The site on bacterial methylthioribulose-1-phosphate dehydratase poses a mixed chemical problem. A binder has to cover hydrophobic side chains on helices while also accommodating charged groups and exposed backbone in the nearby loops. The candidate here is a 75-residue minibinder with two helices. All structures and outcomes are computed, not measured: effects on binding are predicted by evaluating modelled interfaces.

Target sequence: MSTLKEQIAETIRNYHQRGWSPATSTNYSFLDENTTIWVSRSGVDKSQFSAEDFITVDKNGRPTGKYAGVKPSAETLIHCVLYELFPETKVILHSHSVFPVLMSNMYQQEVPFEGYEVQKGFAGETTHDATVRIPVFDNTQDMIDFARTLRSNQARIRHHSFIMRKHGTYAWGTSLFEAKRHLETLEYLSEVQYRNVLLK

Starting binder: GPSREELRAMLKRGLAVHHEDLQAELRRLEEEEAAAEAAGGGGDPEKTRLRRLEMADVRRTIAMVQRMMREAAQV

Modelled complex:
């Protein structure tokens, strides 16, 4: 029986094969039964990611226990803040792929999706007739500032995901299945919307 | 909402910006590679392997974006 840790490691390797988790970029986390945050450590080839590449951190992103001295992902604070802001969350996925980033370069504050059945892949969406709006935030290396941005803009985050402009996507859920569904829904919608813009 | 013509213009600008950002990233990685070679053969082999994986990924993404730019130019 594979553990959640092993299942997420497999997901990371699969995402690498699809070009969504290149080389050493991207980061992933989950909460265990004791609500301990496990986050991917820095500098790991995502094609070879294993369950042993997860480490524990406290709510401020500092490594804990036997992992003192192991470097977490540089974006660990984002994960910690998302668990704080959305307490039902159990799994957070961060990917780098072209289509959501391209959509974020076309819009200022959010990417709208309307009319696609696949929109129902976001928790709470029951019809294609609604407009789903995925917020876009400017990229930064200042994670304390980005954490502040997320806290100040929590109300704009309505679909368990957001896009960092020129960077990548974050998506999450109450399980690995839900987190994957949200990320993959955003990926699908972004590619379809790109292709629709080019139709004559 | 924006017209289809406006969306296409937004798409073309977004592709061009993304292409320039990717090219800059590739140049930075190439500079790191050259510096490691100048320092006596690349130093840490694992760091060199990971950098070359990143360079390969960036090159693939550049090729994809270049194809998208050609497609967009045809409409």
């Amino acid at each position: 029986m594979s553990t959640l840790k092993e299942q997420i490691a497999e997901t990371i390797r699969n995402y690498h094969q699809r070009g969504w988790s290149p080389a050493t970029s991207t980061n992933y986390s989950f909460l265990d039964e004791n609500t301990t945050i496990w986050v991917s450590r820095s500098g790991v080839d995502k094609s070879q990611f294993s369950a042993e590449d997860f480490i524990t951190v406290d709510k401020n992103g500092r490594p804990t226990g036997k992992y003192a001295g192991v470097k977490p992902s540089a974006e660990t604070l984002i994960h910690c803040v998302l668990y704080e802001l959305f307490p039902e969350t159990k799994v957070i996925l961060h990917s780098h792929s072209v289509f959501p980033v391209l959509m974020s370069n076309m819009y200022q504050q959010e990417v709208p999706f309307e009319g696609y059945e696949v929109q129902k892949g976001f928790a709470g969406e029951t019809t294609h007739d609604a407009t789903v709006r995925i917020p876009v935030f400017d990229n930064t290396q200042d994670m304390i500032d980005f954490a502040r941005t997320l806290r100040s803009n929590q109300a704009r985050i309505r679909h368990h995901s957001f896009i960092m402009r020129k960077h990548g996507t974050y998506a999450w859920g109450t399980s690995l299945f839900e987190a994957k569904r949200h990320l993959e829904t955003l990926e699908y919608l972004s590619e379809v919307q790109y292709r629709n813009v080019l139709l004559k | 909402g924006p017209s289809r013509e406006e969306l296409r213009a937004m798409l073309k600008r977004g592709l061009a910006v993304h292409h320039e950002d990717l090219q800059a990233e590739l140049r930075r990685l190439e500079e790191e590679e050259a510096a490691a070679e100048a320092a006596g053969g690349g130093g840490d082999p694992e760091k060199t392997r990971l950098r070359r994986l990143e360079m390969a990924d960036v090159r693939r993404t550049i090729a994809m974006v270049q194809r998208m730019m050609r497609e967009a130019a045809q409409v």

At the outset, the binder's first helix lays Leu11 among hydrophobic target residues, while its Arg4 and Arg8 hydrogen-bond to backbone near the target's C-terminus. The second helix stretches from target Asp45 past Pro22 to Phe99 and Tyr194. Each step makes replacements in the parent, meaning the best binder so far.

## Step 1: Asp57 and Thr61

Might D57M with T61K, both in the second helix, be expected to weaken binding?

Result: No, binding is predicted to improve, and this variant becomes the parent. Binder Asp57 touches target Pro22 and hydrogen-bonds to the Ala23 backbone; methionine gives up that bond but lies across target His16, Gly19 and Pro22. Binder Thr61 only grazes target Val98, whereas lysine rests against it and hydrogen-bonds to the backbone of target His96. Longer reach probably helps, though neither replacement can be credited alone.

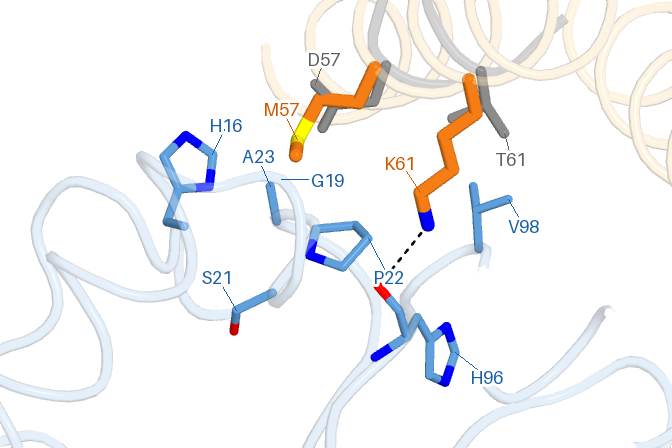
D57M and T61K near target His16, Pro22, His96 and Val98, with old side chains gray, new ones orange and target residues blue. The close-ups each come from a single predicted structure, whose polar contacts are dashed; a bond that most other predictions lack is treated as absent in the text.

## Step 2: Arg8 and Leu11

Does binding rise after R8A and L11V in the first helix?

Result: No, predicted binding falls sharply. In the parent, Arg8 bonds to the backbone of target Val197 and Leu199, and Leu11 nestles among target Leu102, Met106, Tyr194, Val197 and Leu198. The variant cannot be placed reliably on the target, so the loss of these contacts through shortening is only an inference.

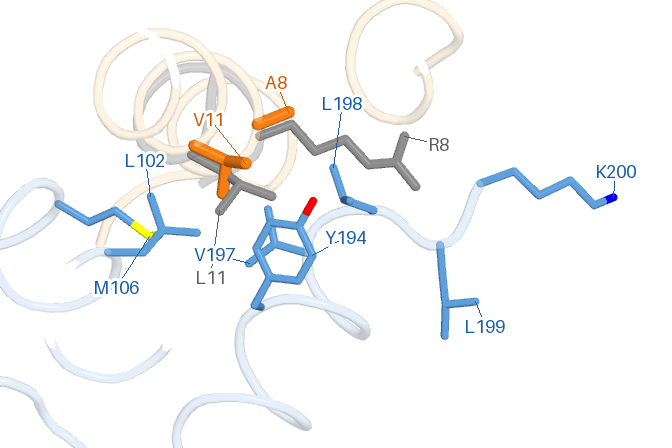
R8A and L11V beside target Leu102, Met106, Tyr194 and Val197.

## Step 3: Val58

Suppose V58T were present in the second helix. Would this be a poorer binder?

Result: No, it is predicted to be about as good, and the parent is kept. Neither valine nor the similarly shaped, more polar threonine makes lasting contact with the target.

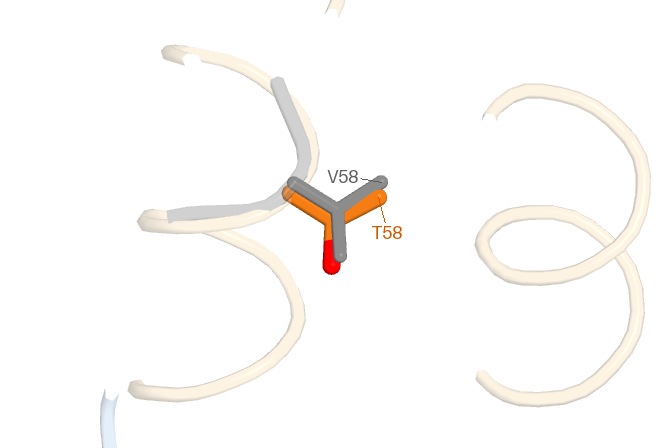
V58T, with no target residue near enough to draw.

## Step 4: Leu53

Where does L53P, in the second helix, stand relative to the parent?

Result: Far behind in predicted binding. Leucine sits against target His16 and Ala23, while proline hardly reaches Ala23. The salt bridge from binder Arg49 to target Asp45 also disappears. Proline lacks a backbone amide hydrogen, so it may distort the helix as well as covering less surface.

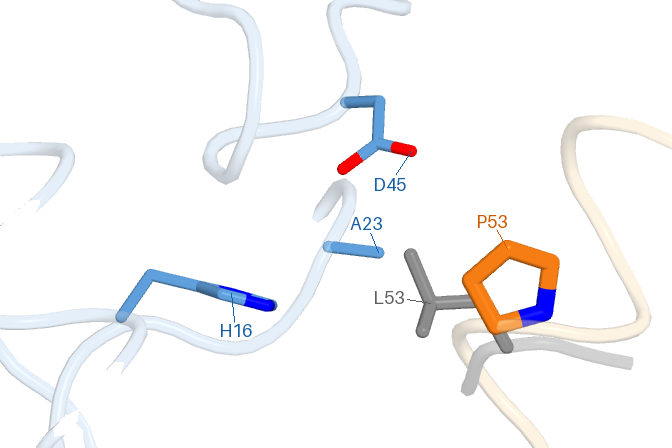
L53P with target His16, Ala23 and Asp45.

## Step 5: Leu50

Might the L50N variant be expected to bind more poorly?

Result: Yes, much poorer binding is expected. This second-helix leucine leans on target Thr24 and Asp45. Asparagine keeps the Thr24 contact and bonds to the backbone of target Gly43, but binder Met57 loses target His16. The new hydrogen bond apparently cannot repay the lost packing and the cost of taking an amide out of water.

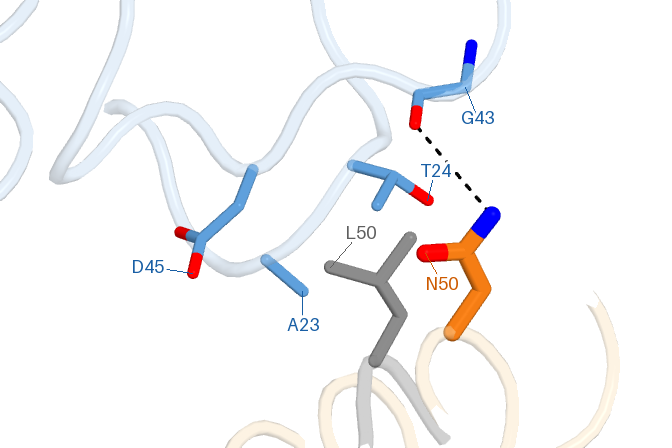
L50N among target Thr24, Gly43 and Asp45.

## Step 6: Arg8 and Ala72

Does binding rise with R8A in the first helix and A72L in the second?

Result: No, it is predicted to drop steeply. Binder Leu72 meets target Tyr194 and Leu198, improving on alanine's faint touch, but binder Ala8 forfeits arginine's hydrogen bonds and scarcely meets target Val197. Binder Leu11 also loses target Leu198. The missing arginine, crowding by the new leucine, or both could be responsible.

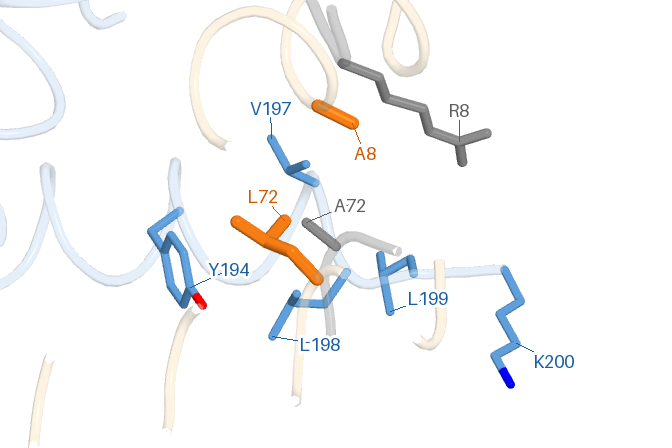
R8A and A72L around target Tyr194, Val197, Leu198 and Leu199.

## Step 7: Lys61 and Met68

Suppose the second helix carried K61E and M68V. Would binding suffer?

Result: Yes, the prediction is far poorer, and no dependable bound arrangement emerges. The parent's Lys61 bonds to the backbone of target His96, and its Met68 covers target Val98, Phe99 and Tyr194. Glutamate's charged side chain cannot donate a hydrogen bond and valine is shorter than methionine, so either could contribute.

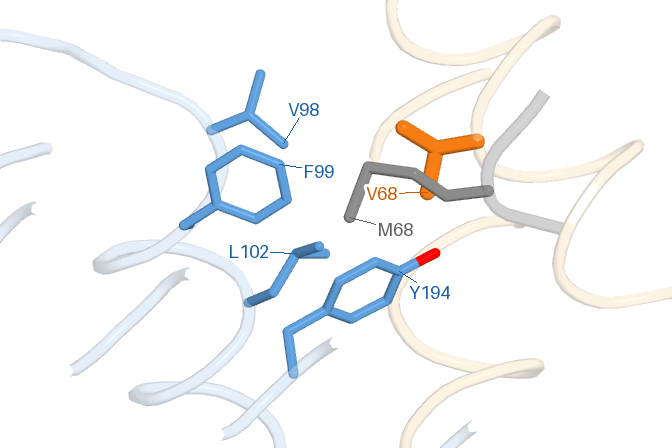
M68V facing target Val98, Phe99, Leu102 and Tyr194.

## Step 8: Arg4 and Arg8

Where do R4Q and R8Q together leave the binder relative to the parent?

Result: Behind it in computed binding. Both glutamines still hydrogen-bond to the target's C-terminal backbone, although binder position 8 loses its bond to target Leu199. With so much preserved, the contacts do not clearly explain the decline; removing both positive charges may play a part.

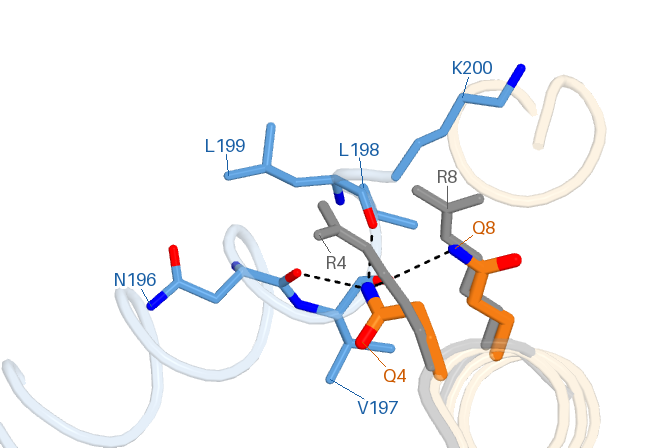
R4Q and R8Q alongside target Asn196, Val197 and Leu199.

## Step 9: Val17 and Met57

Might V17T in the first helix and M57G in the second be expected to impair binding?

Result: Yes, a large loss is expected. Binder position 17 is marginal to the interface before and after, but glycine abandons methionine's contacts with target His16, Gly19 and Pro22. Since glycine also favors helices poorly, M57G is the likelier cause, although it is not tested alone.

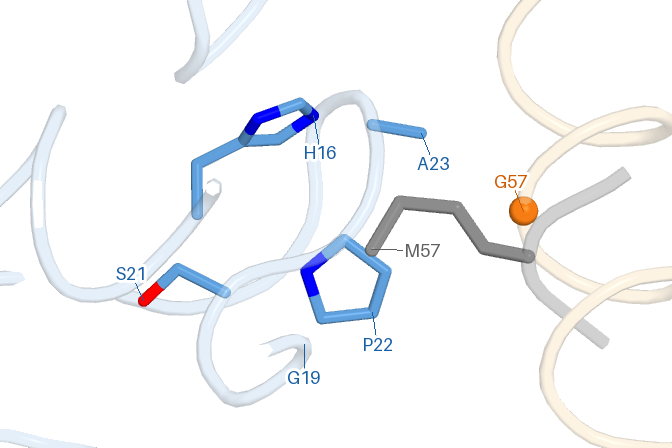
M57G opposite target His16, Gly19 and Pro22.

## Step 10: Gly14

Does binding increase after G14T in the first helix?

Result: No, modelled binding falls a long way. The parent's glycine bonds through its backbone to target Asn105. Threonine sets a side chain against target Leu102 and Asn105, while binder Met10 loses target Tyr107 and binder Leu11 loses target Leu102. The added bulk probably disturbs the helix's close fit.

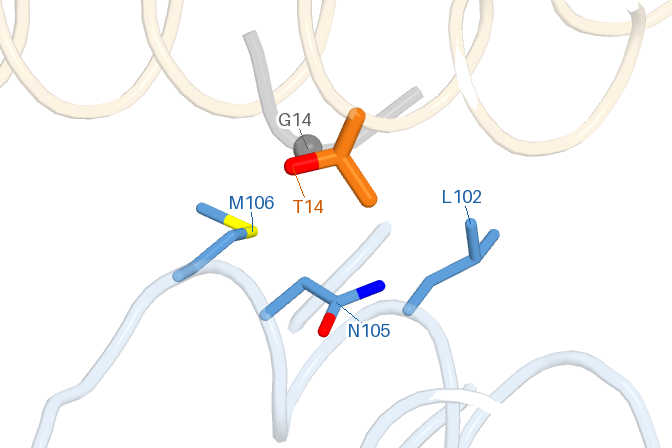
G14T against target Leu102, Asn105 and Met106.

## Step 11: Val17 and Leu53

Suppose V17N and L53V were present, one in each helix. Would the binder be poorer?

Result: Yes, it is predicted to be much poorer. Binder position 17 sheds only glancing contacts, whereas binder Val53 loses leucine's hold on target His16 and Ala23. Together with L53P, this suggests that leucine's reach matters, though a contribution from V17N cannot be excluded.

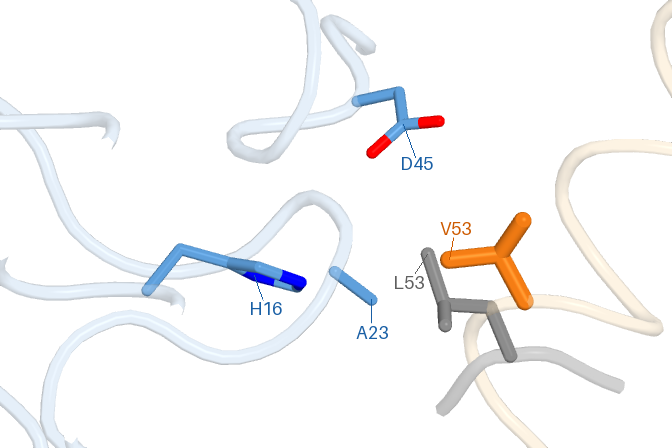
L53V near target His16, Ala23 and Asp45.

## Step 12: His18

Where does H18T, in the first helix, stand against the parent?

Result: Ahead in predicted binding, so it is carried forward as the new parent. Histidine rests on target Val101; threonine instead hydrogen-bonds to target Asn105. That asparagine loses its bond to binder Gly14 but gains contact with binder Val17. A small side chain bearing a hydroxyl seems a good partner for its amide.

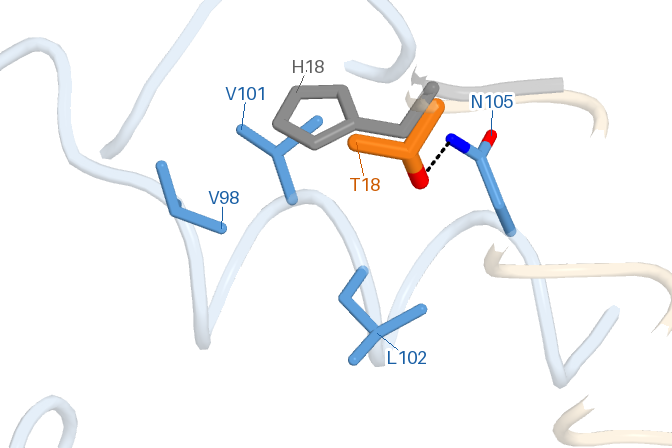
H18T with target Val101, Leu102 and Asn105.

## Step 13: Arg4

Might the R4L variant be expected to bind less well?

Result: No, similar binding is expected, and the parent stays. Leucine cannot reproduce arginine's bonds to the backbone of target Asn196, Val197 and Leu199, but it touches target Lys200. Those bonds may add little so near the helix end, or the new packing may compensate.

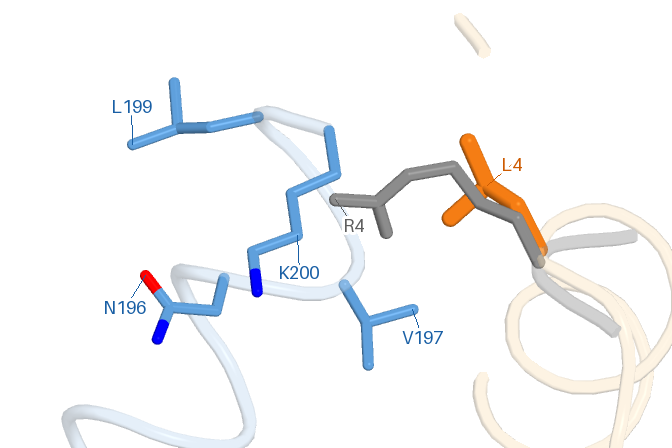
R4L beside target Asn196, Val197, Leu199 and Lys200.

## Step 14: Val17

Does binding rise after V17I?

Result: No, the prediction stays flat, and valine is retained. Both side chains lie against target Asn105 from the first helix, and isoleucine's extra carbon finds no new partner.

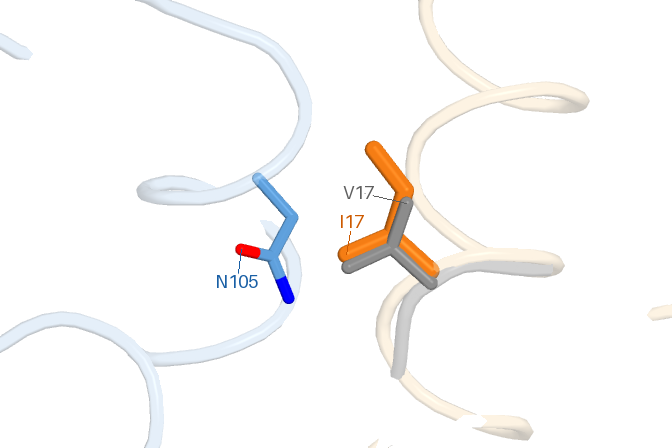
V17I next to target Asn105.

## Step 15: Arg8

Suppose R8H were introduced. Would binding weaken?

Result: No, it is computed to be about as good, and the parent is unchanged. Histidine loses the bond to target Leu199 but still presses against target Val197 and bonds to its backbone. That may suffice, although glutamine does the same in the weaker variant that also carries R4Q.

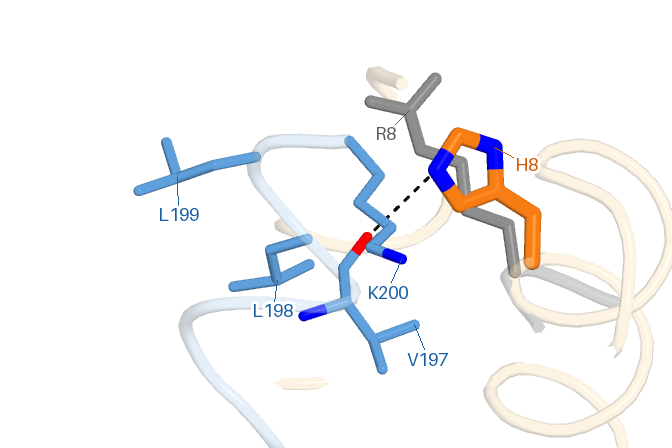
R8H near target Val197, Leu198 and Leu199.

## Step 16: Gly14

How does the G14K variant compare with the parent?

Result: It lies far behind in predicted binding. Glycine just skims target Leu102, Asn105 and Met106. Lysine contacts Asn105, but binder Leu7, Met10 and Val17 lose target Val197, Tyr107 and Asn105, respectively. As with threonine, there appears to be too little room for the side chain.

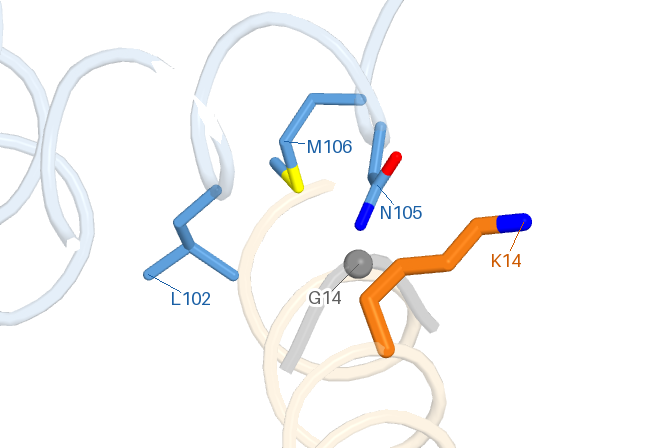
G14K facing target Leu102, Asn105 and Met106.

## Step 17: Asp21

Might D21N, in the first helix, be expected to reduce binding?

Result: No, predicted binding is similar, and aspartate is kept. Both residues touch target Lys166, suggesting that the negative charge contributes little here.

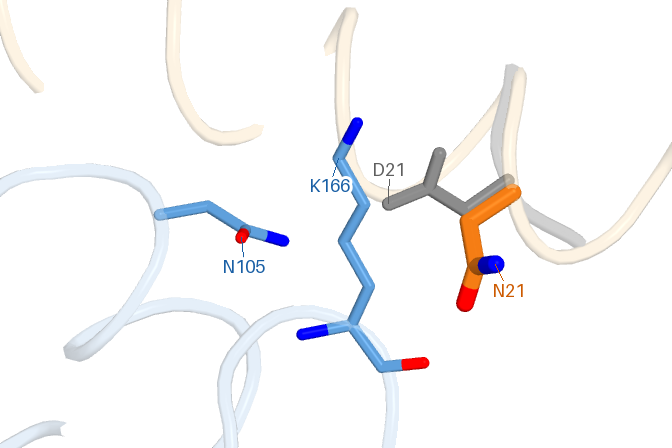
D21N with target Asn105 and Lys166.

## What the target wants

The best design carries D57M, T61K and H18T. It is predicted to bind far better than the starting binder, and its interface is modelled with confidence.

Final binder: GPSREELRAMLKRGLAVTHEDLQAELRRLEEEEAAAEAAGGGGDPEKTRLRRLEMAMVRRKIAMVQRMMREAAQV

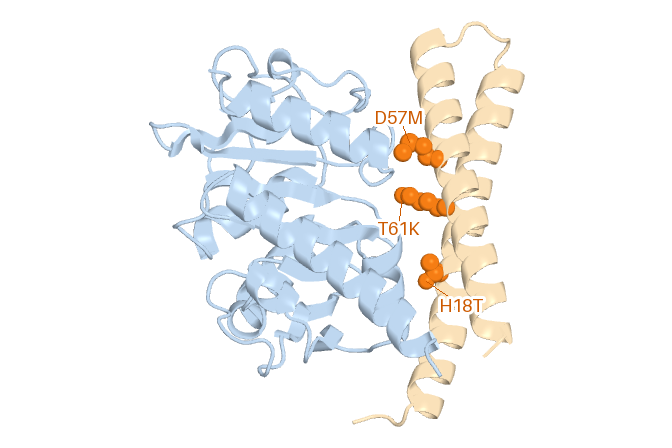
The final complex, with the target pale blue, the binder pale orange and side chains that differ from the start as orange spheres.

On the binder's second helix, the predictions favor sizeable nonpolar side chains, even opposite partly polar loops: Leu50 against target Thr24 and Asp45, Leu53 against target His16 and Ala23, and Met57 over target Pro22. They also favor a long hydrogen-bond donor at binder position 61 and methionine at 68, though the evidence for 57, 61 and 68 comes from paired replacements.

On the first helix, they favor glycine at 14 and a small polar residue at 18 to meet target Asn105. Paired replacements also point to leucine at 11 for the hydrophobic patch, and to a side chain at 8 that can both touch target Val197 and bond to its backbone. Binder positions 4, 17, 21 and 58 tolerate the single replacements tried.

The predictions argue against bulk at binder position 14, proline or glycine in the contacting stretch of the second helix, and shortening the nonpolar side chains that meet the target, even in exchange for a hydrogen bond.